Researcher: The target is the reactive intermediate/imine deaminase from Enterococcus villorum.

Target sequence: MFNHKLYMKFIMYVGDFIFVLGQLPVDPTTGEICSDDINAQTSPIMINISQLLGELELTMDDAVKTTCFLTDMNNYESFNQVYALYFSDRFPEKSAFQVVALLKGELVEIEWIFAKK

Starting minibinder: DEPLILLIFDVVLDNGGEIRVDVFIYPDRITIRATSAPELRKEAEEVVREILELLGLDPEEVDITYVN

Folding the sequences together gives this model.
Amino acid sequence: MFNHKLYMKFIMYVGDFIFVLGQLPVDPTTGEICSDDINAQTSPIMINISQLLGELELTMDDAVKTTCFLTDMNNYESFNQVYALYFSDRFPEKSAFQVVALLKGELVEIEWIFAKK
Amino acid sequence: DEPLILLIFDVVLDNGGEIRVDVFIYPDRITIRATSAPELRKEAEEVVREILELLGLDPEEVDITYVN
Repeated sequence: MFNHKLYMKFIMYVGDFIFVLGQLPVDPTTGEICSDDINAQTSPIMINISQLLGELELTMDDAVKTTCFLTDMNNYESFNQVYALYFSDRFPEKSAFQVVALLKGELVEIEWIFAKK
Repeated sequence: DEPLILLIFDVVLDNGGEIRVDVFIYPDRITIRATSAPELRKEAEEVVREILELLGLDPEEVDITYVN
């Protein structure tokens, strides 16, 4: 048995909608959370989802809903400044919540729903 | 044809090698595609076995394809 790290993405297809499990702020090459800084955690989430969308032949314009979990709502403005950069034409409906903790100790996690064209 | 569920496993080995395993779950079947460099074929087979055990799947009931 060799040593390795295993990172899973979960995508569910329901009619014209595509549900993507909460995206973590992980470096895709190491699987580790990159920083204690909200800006540094938000960027990898947005980059990782953009890469996934390319593979699924979707774009950010196909996003219809995001659910954003933050461990400290004082981070919201900084989080949103990075998040908003990835949308050009329209924004998905967004819910943002403060939670006590997230599974891997990250500061932020985003769940996504896309609609197919 | 679209699956009901797509699971994407990104696997990073200690030597920096990368293996990707896509699990496509359809109403009537499950198919698996493992993508890696050709020299990592043995590692890819071990990773696929680990994922099958994790998911509780019988290797004889799943169509597995290895891609370079």

Modeller: All structures and binding outcomes here are predictions from computer models, not measurements.

Researcher: Does the binder become worse than the starting parent with F9→K and E18→D?

Modeller: Yes, it is predicted to bind far worse. In the binder's first strand, K9 still touches target L6 and M8 as F9 did, but backbone hydrogen bonds to target Y7 and K5 disappear. In the second strand, D18 loses a marginal contact with target T29. A charge against hydrophobic side chains plausibly loosens the strand pairing, though neither mutation is isolated.

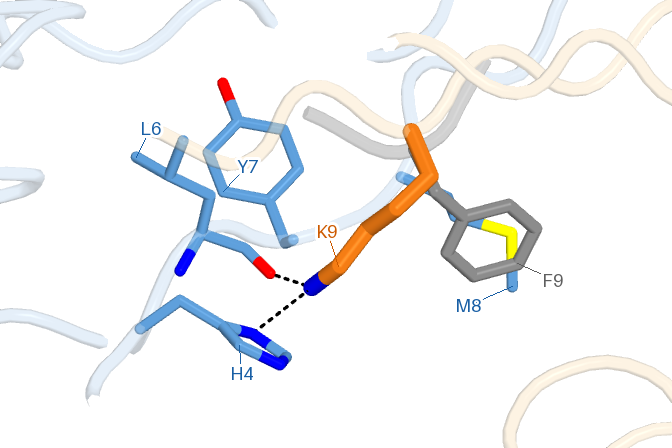
Binder F9→K near target H4, L6, Y7 and M8, with the old side chain gray, the new one orange and target residues blue. Each close-up shows one of several predicted models, with close polar atoms joined by dashes; the text follows the consensus of the predictions, so the two can differ.

Researcher: Might the variant with E18→M and E50→T be expected to bind more poorly?

Modeller: No, binding should be similar, so the parent stays. M18 only grazes target P28. In the binder's first helix, position 50 trades a hydrogen bond to target H4 for packing against target F2, perhaps an even exchange.

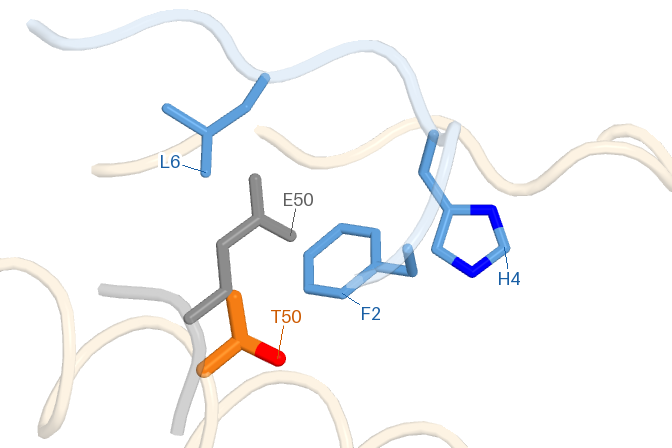
Binder E50→T with target F2, H4 and L6.

Researcher: After L4→R and L6→D, how well does it bind?

Modeller: Probably far less well, and no reliable bound arrangement emerges. In the parent, these strand leucines form backbone hydrogen bonds with target Y13 and I11, respectively, and binder L6 also packs against I11. Charges may suit this stretch poorly, especially aspartate, which rarely favors strands.

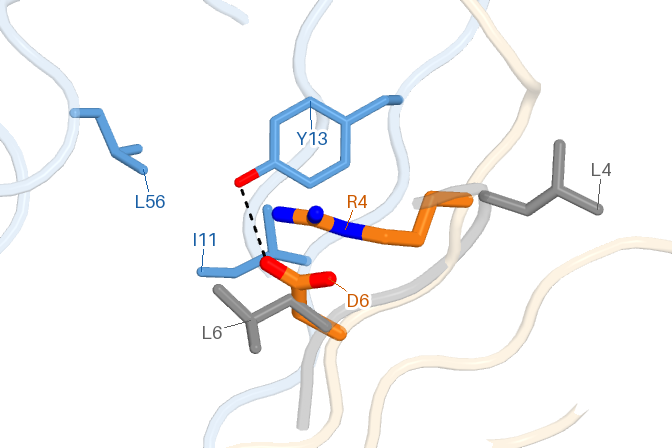
Binder L4→R and L6→D with target I11, Y13 and L56.

Researcher: Is binding preserved, improved or reduced following L13→M?

Modeller: Preserved, by prediction, and the parent is unchanged. At the end of the first strand, methionine keeps leucine's contact with target F2 but loses target H4, suggesting that hydrophobic cover for F2 matters more.

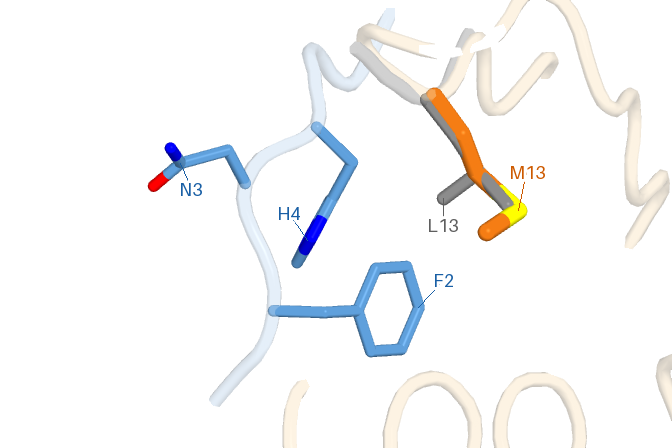
Binder L13→M with target F2, N3 and H4.

Researcher: Could L6→W with V12→N boost affinity?

Modeller: No, it likely stays level, and neither is kept. Both retain their backbone pairing. Tryptophan reaches beyond target I11 to helix residues E55 and L56, while asparagine loses valine's contact with target T29. A gain and a loss may cancel, or both may be minor.

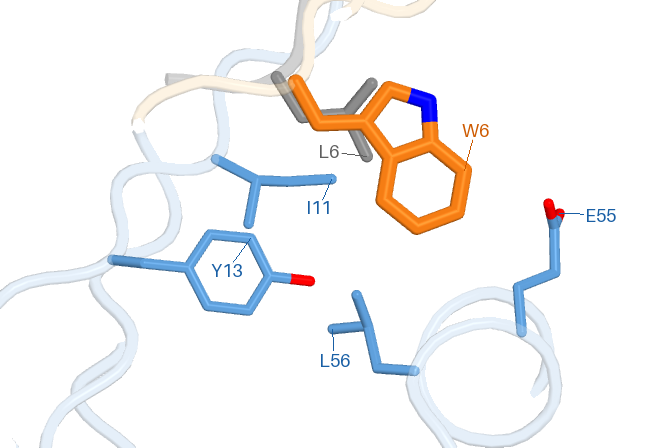
Binder L6→W with target I11, Y13, E55 and L56.

Researcher: Do I8→F and D10→I make it a worse binder than the parent?

Modeller: Yes, far worse in the prediction, with no trustworthy pose. These mid-strand positions normally pair with the backbone of target K9 and Y7. Binder I8 also packs against target I11, and binder D10 forms a salt bridge with target K9. Crowding by the ring, loss of that bridge, or both could be responsible.

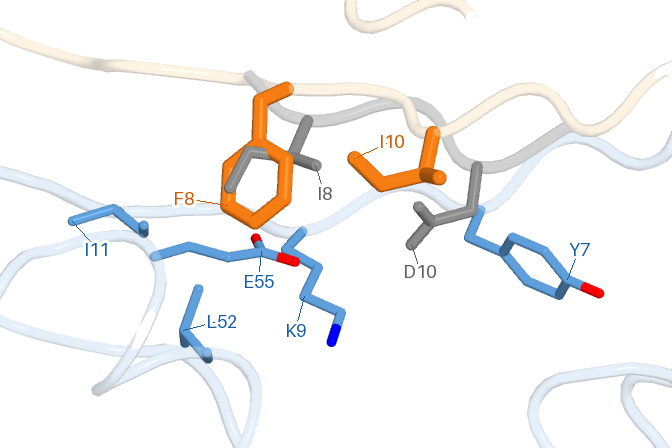
Binder I8→F and D10→I with target Y7, K9, I11, L52 and E55.

Researcher: Might I51→W be expected to weaken binding?

Modeller: Yes, much poorer binding is expected, and the model cannot place the binder with confidence. I51 packs against target L6 from the binder's first helix. Tryptophan is probably too bulky there, disturbing the interface or the binder's own fold.

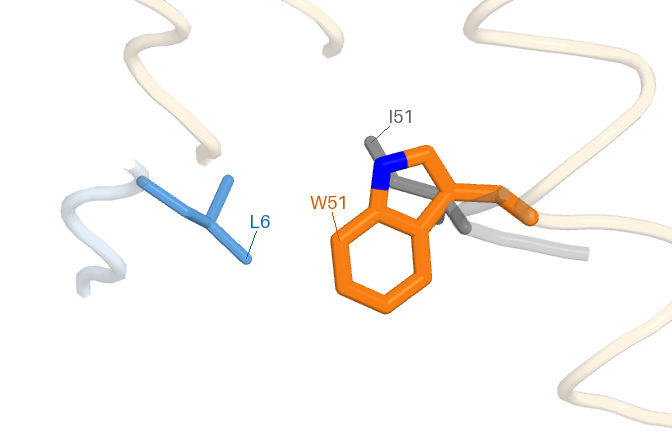
Binder I51→W with target L6.

Researcher: How well does it bind with I8→G and E50→L?

Modeller: Probably far less well, with no dependable pose. Glycine removes the side chain that meets target I11 and makes the strand more flexible, while leucine cannot make E50's hydrogen bond to target H4. The E50→T variant tolerates losing that bond, so glycine is the likelier cause.

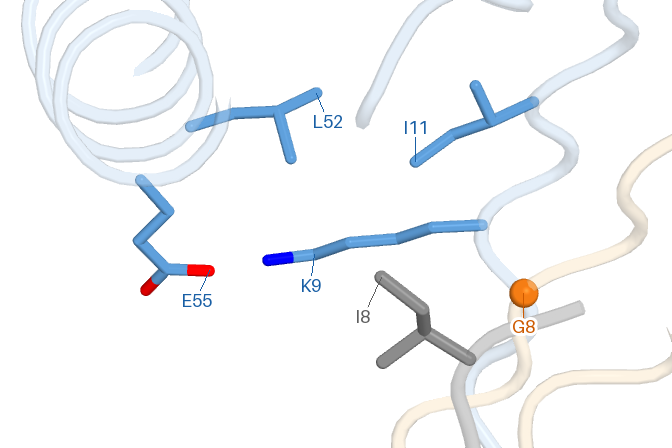
Binder I8→G with target K9, I11, L52 and E55.

Researcher: Do I5→M and V11→D preserve, improve or reduce binding?

Modeller: They reduce predicted binding, despite added contacts along the strand. M5 keeps target F10 and reaches target M12. D11 still touches target H4 and L6, and gains a hydrogen bond to H4. Burying a charge beside leucine may cost more than that bond returns, though the methionine could contribute.

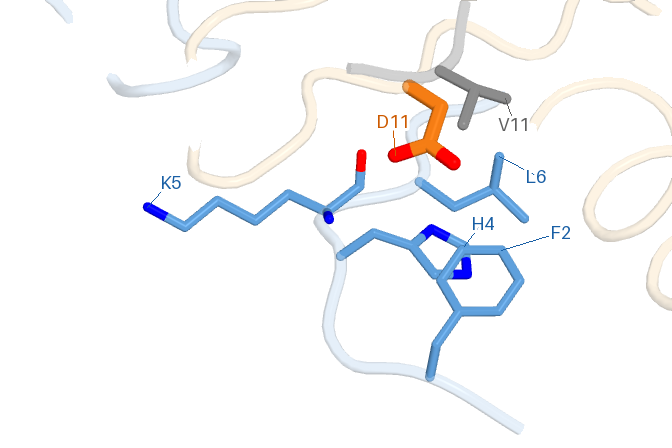
Binder V11→D with target F2, H4, K5 and L6.

Researcher: Could E2→F strengthen binding?

Modeller: No, it likely weakens it. In the binder's opening loop, phenylalanine packs against target Y13 and K116 as glutamate does, but cannot form the salt bridge to K116. The negative charge appears to matter.

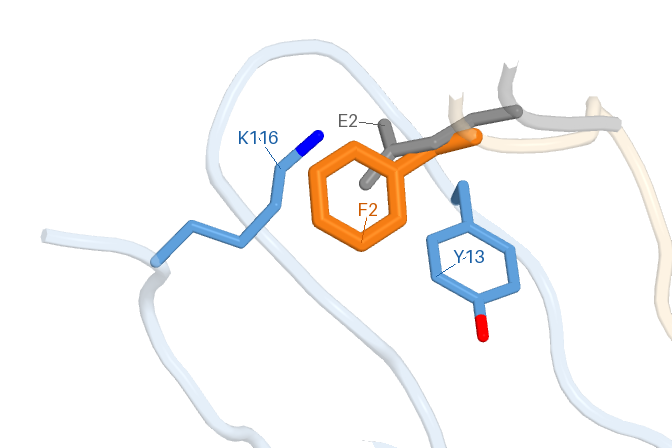
Binder E2→F with target Y13 and K116.

Researcher: Is the I51→L variant a worse binder than the parent?

Modeller: No, it is predicted to bind about the same and is not adopted. Leucine still meets target L6, although binder V11 loses its contact there. Unlike tryptophan, it matches isoleucine's size, which probably explains the tolerance.

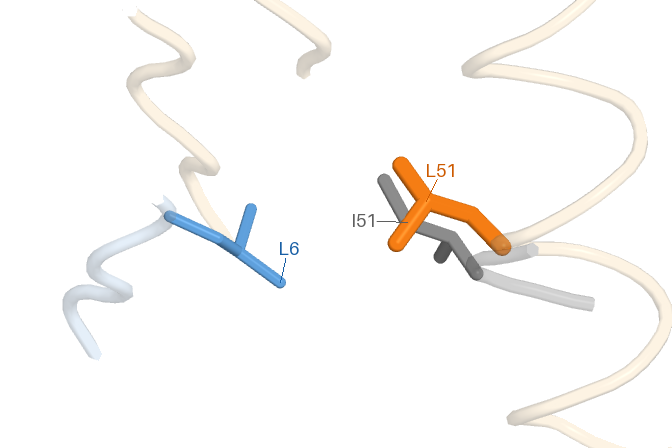
Binder I51→L with target L6.

Researcher: Would you expect poorer binding from E2→D with V12→I?

Modeller: No, it should be similar, leaving the parent in place. D2 packs less against target K116 but keeps the salt bridge, consistent with charge being what counts. I12 retains target T29 and adds target Y7, without a net benefit for the pair.

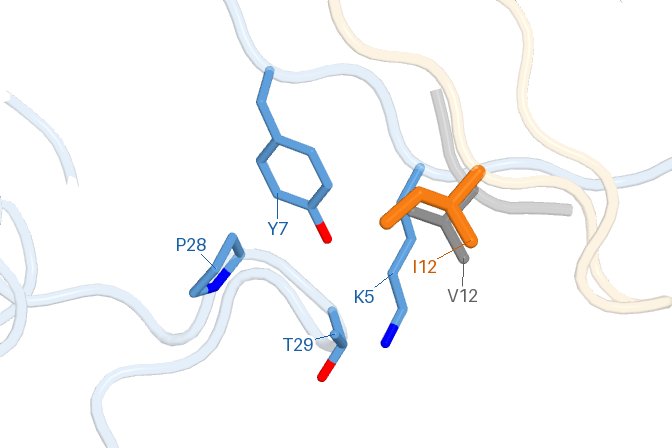
Binder V12→I with target K5, Y7, P28 and T29.

Researcher: After V12→F, how well does it bind?

Modeller: Probably better than before, and this becomes the parent. The backbone bond to target K5 persists, while the side chain exchanges target T29 for Y7 and G31. Isoleucine also reaches Y7, so the advantage may come from a broad ring spanning that tyrosine and the neighboring target loop.

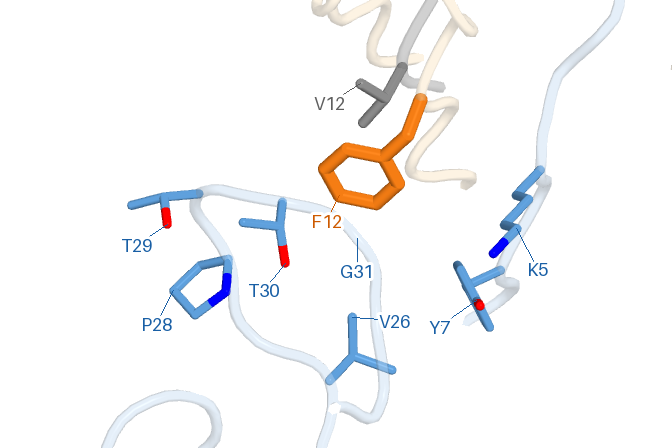
Binder V12→F with target K5, Y7, V26 and P28 through G31.

Researcher: Is binding preserved, improved or reduced with L7→Q?

Modeller: It is predicted to be preserved, and the parent keeps leucine. This strand position loses target M8 but still packs against target F10, while binder I5 picks up target M12. An uncharged polar side chain seems acceptable here.

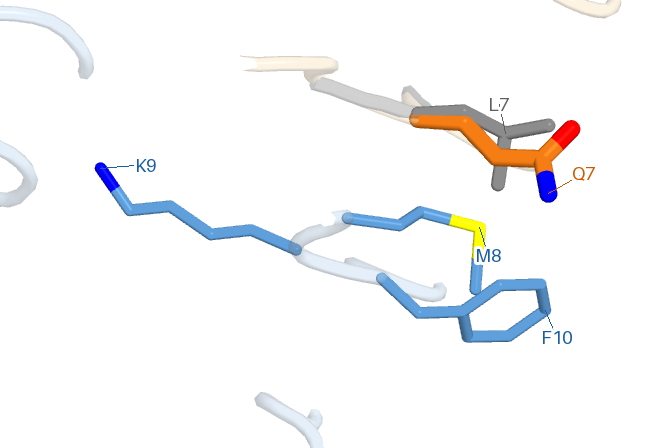
Binder L7→Q with target M8, K9 and F10.

Researcher: Could T65→V boost affinity?

Modeller: No, it likely stays level, so the parent stands. This position in the binder's fourth strand makes no consistent target contact with either side chain.

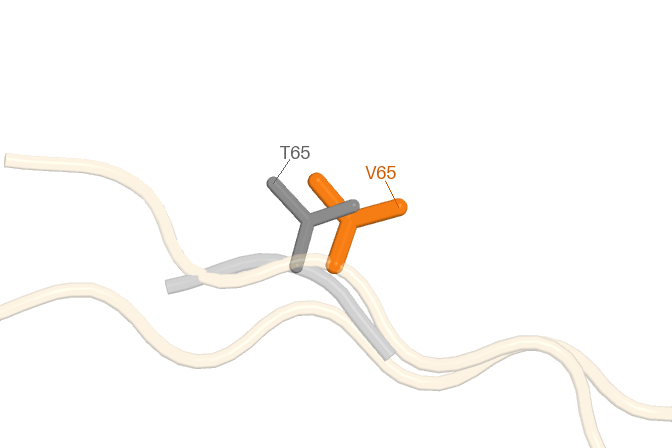
Binder T65→V, with no target residue close enough to draw.

Researcher: Does E18→K together with T65→V make a worse binder than the parent?

Modeller: No, it is predicted to bind better, and both are kept. E18 only brushes target P28 and T29, whereas K18 hydrogen-bonds to the backbone of P28. Binder I5 also gains target M12, and V65 stays clear of the target. Since T65→V alone changes little, lysine probably supplies the gain, donating a bond to a backbone carbonyl as glutamate cannot.

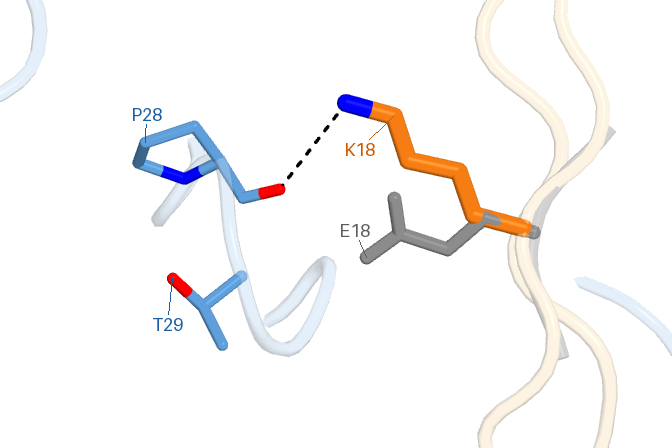
Binder E18→K with target P28 and T29.

Researcher: Which design is best overall?

Modeller: The one carrying V12→F, E18→K and T65→V, with a confidently modelled interface and far better predicted binding than the start. In it, binder F12 lies against target Y7, V26 and P28 through G31.

Final sequence: DEPLILLIFDVFLDNGGKIRVDVFIYPDRITIRATSAPELRKEAEEVVREILELLGLDPEEVDIVYVN

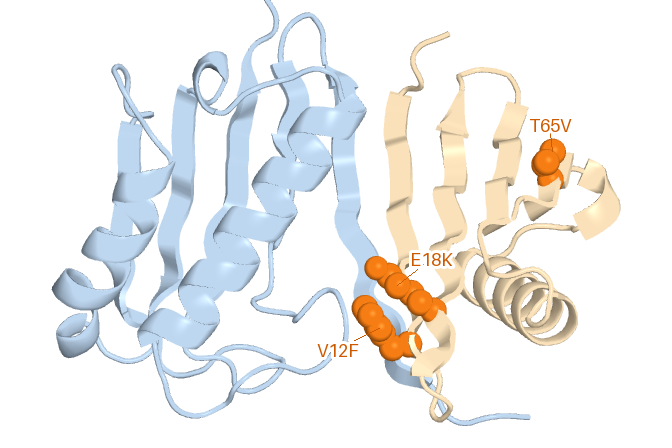
The final complex, with the target pale blue, the binder pale orange and the side chains of V12→F, E18→K and T65→V as orange spheres.

Researcher: What does this target want from a binder?

Modeller: The predictions favor a strand whose even positions, 4 through 12, pair with the target backbone from Y13 back to K5. They favor hydrophobic side chains at binder 6 and 8 against target I11, at 9 and 11 against target L6, and at 13 against target F2. Binder 51 suits isoleucine or leucine.

Around that core, they favor an acid at binder 2 for target K116, an aromatic ring at 12 between target Y7 and the P28 loop, and lysine at 18 for that loop's backbone. The salt bridges from binder D10 to target K9 and binder R20 to target E55 remain in the final design, though neither is tested alone.

They argue against tryptophan at binder 51 and losing the charge at 2. Less certainly, because these mutations come in pairs, they disfavor glycine or phenylalanine at 8 and charges in place of the strand's hydrophobic residues at 4, 6, 9 and 11.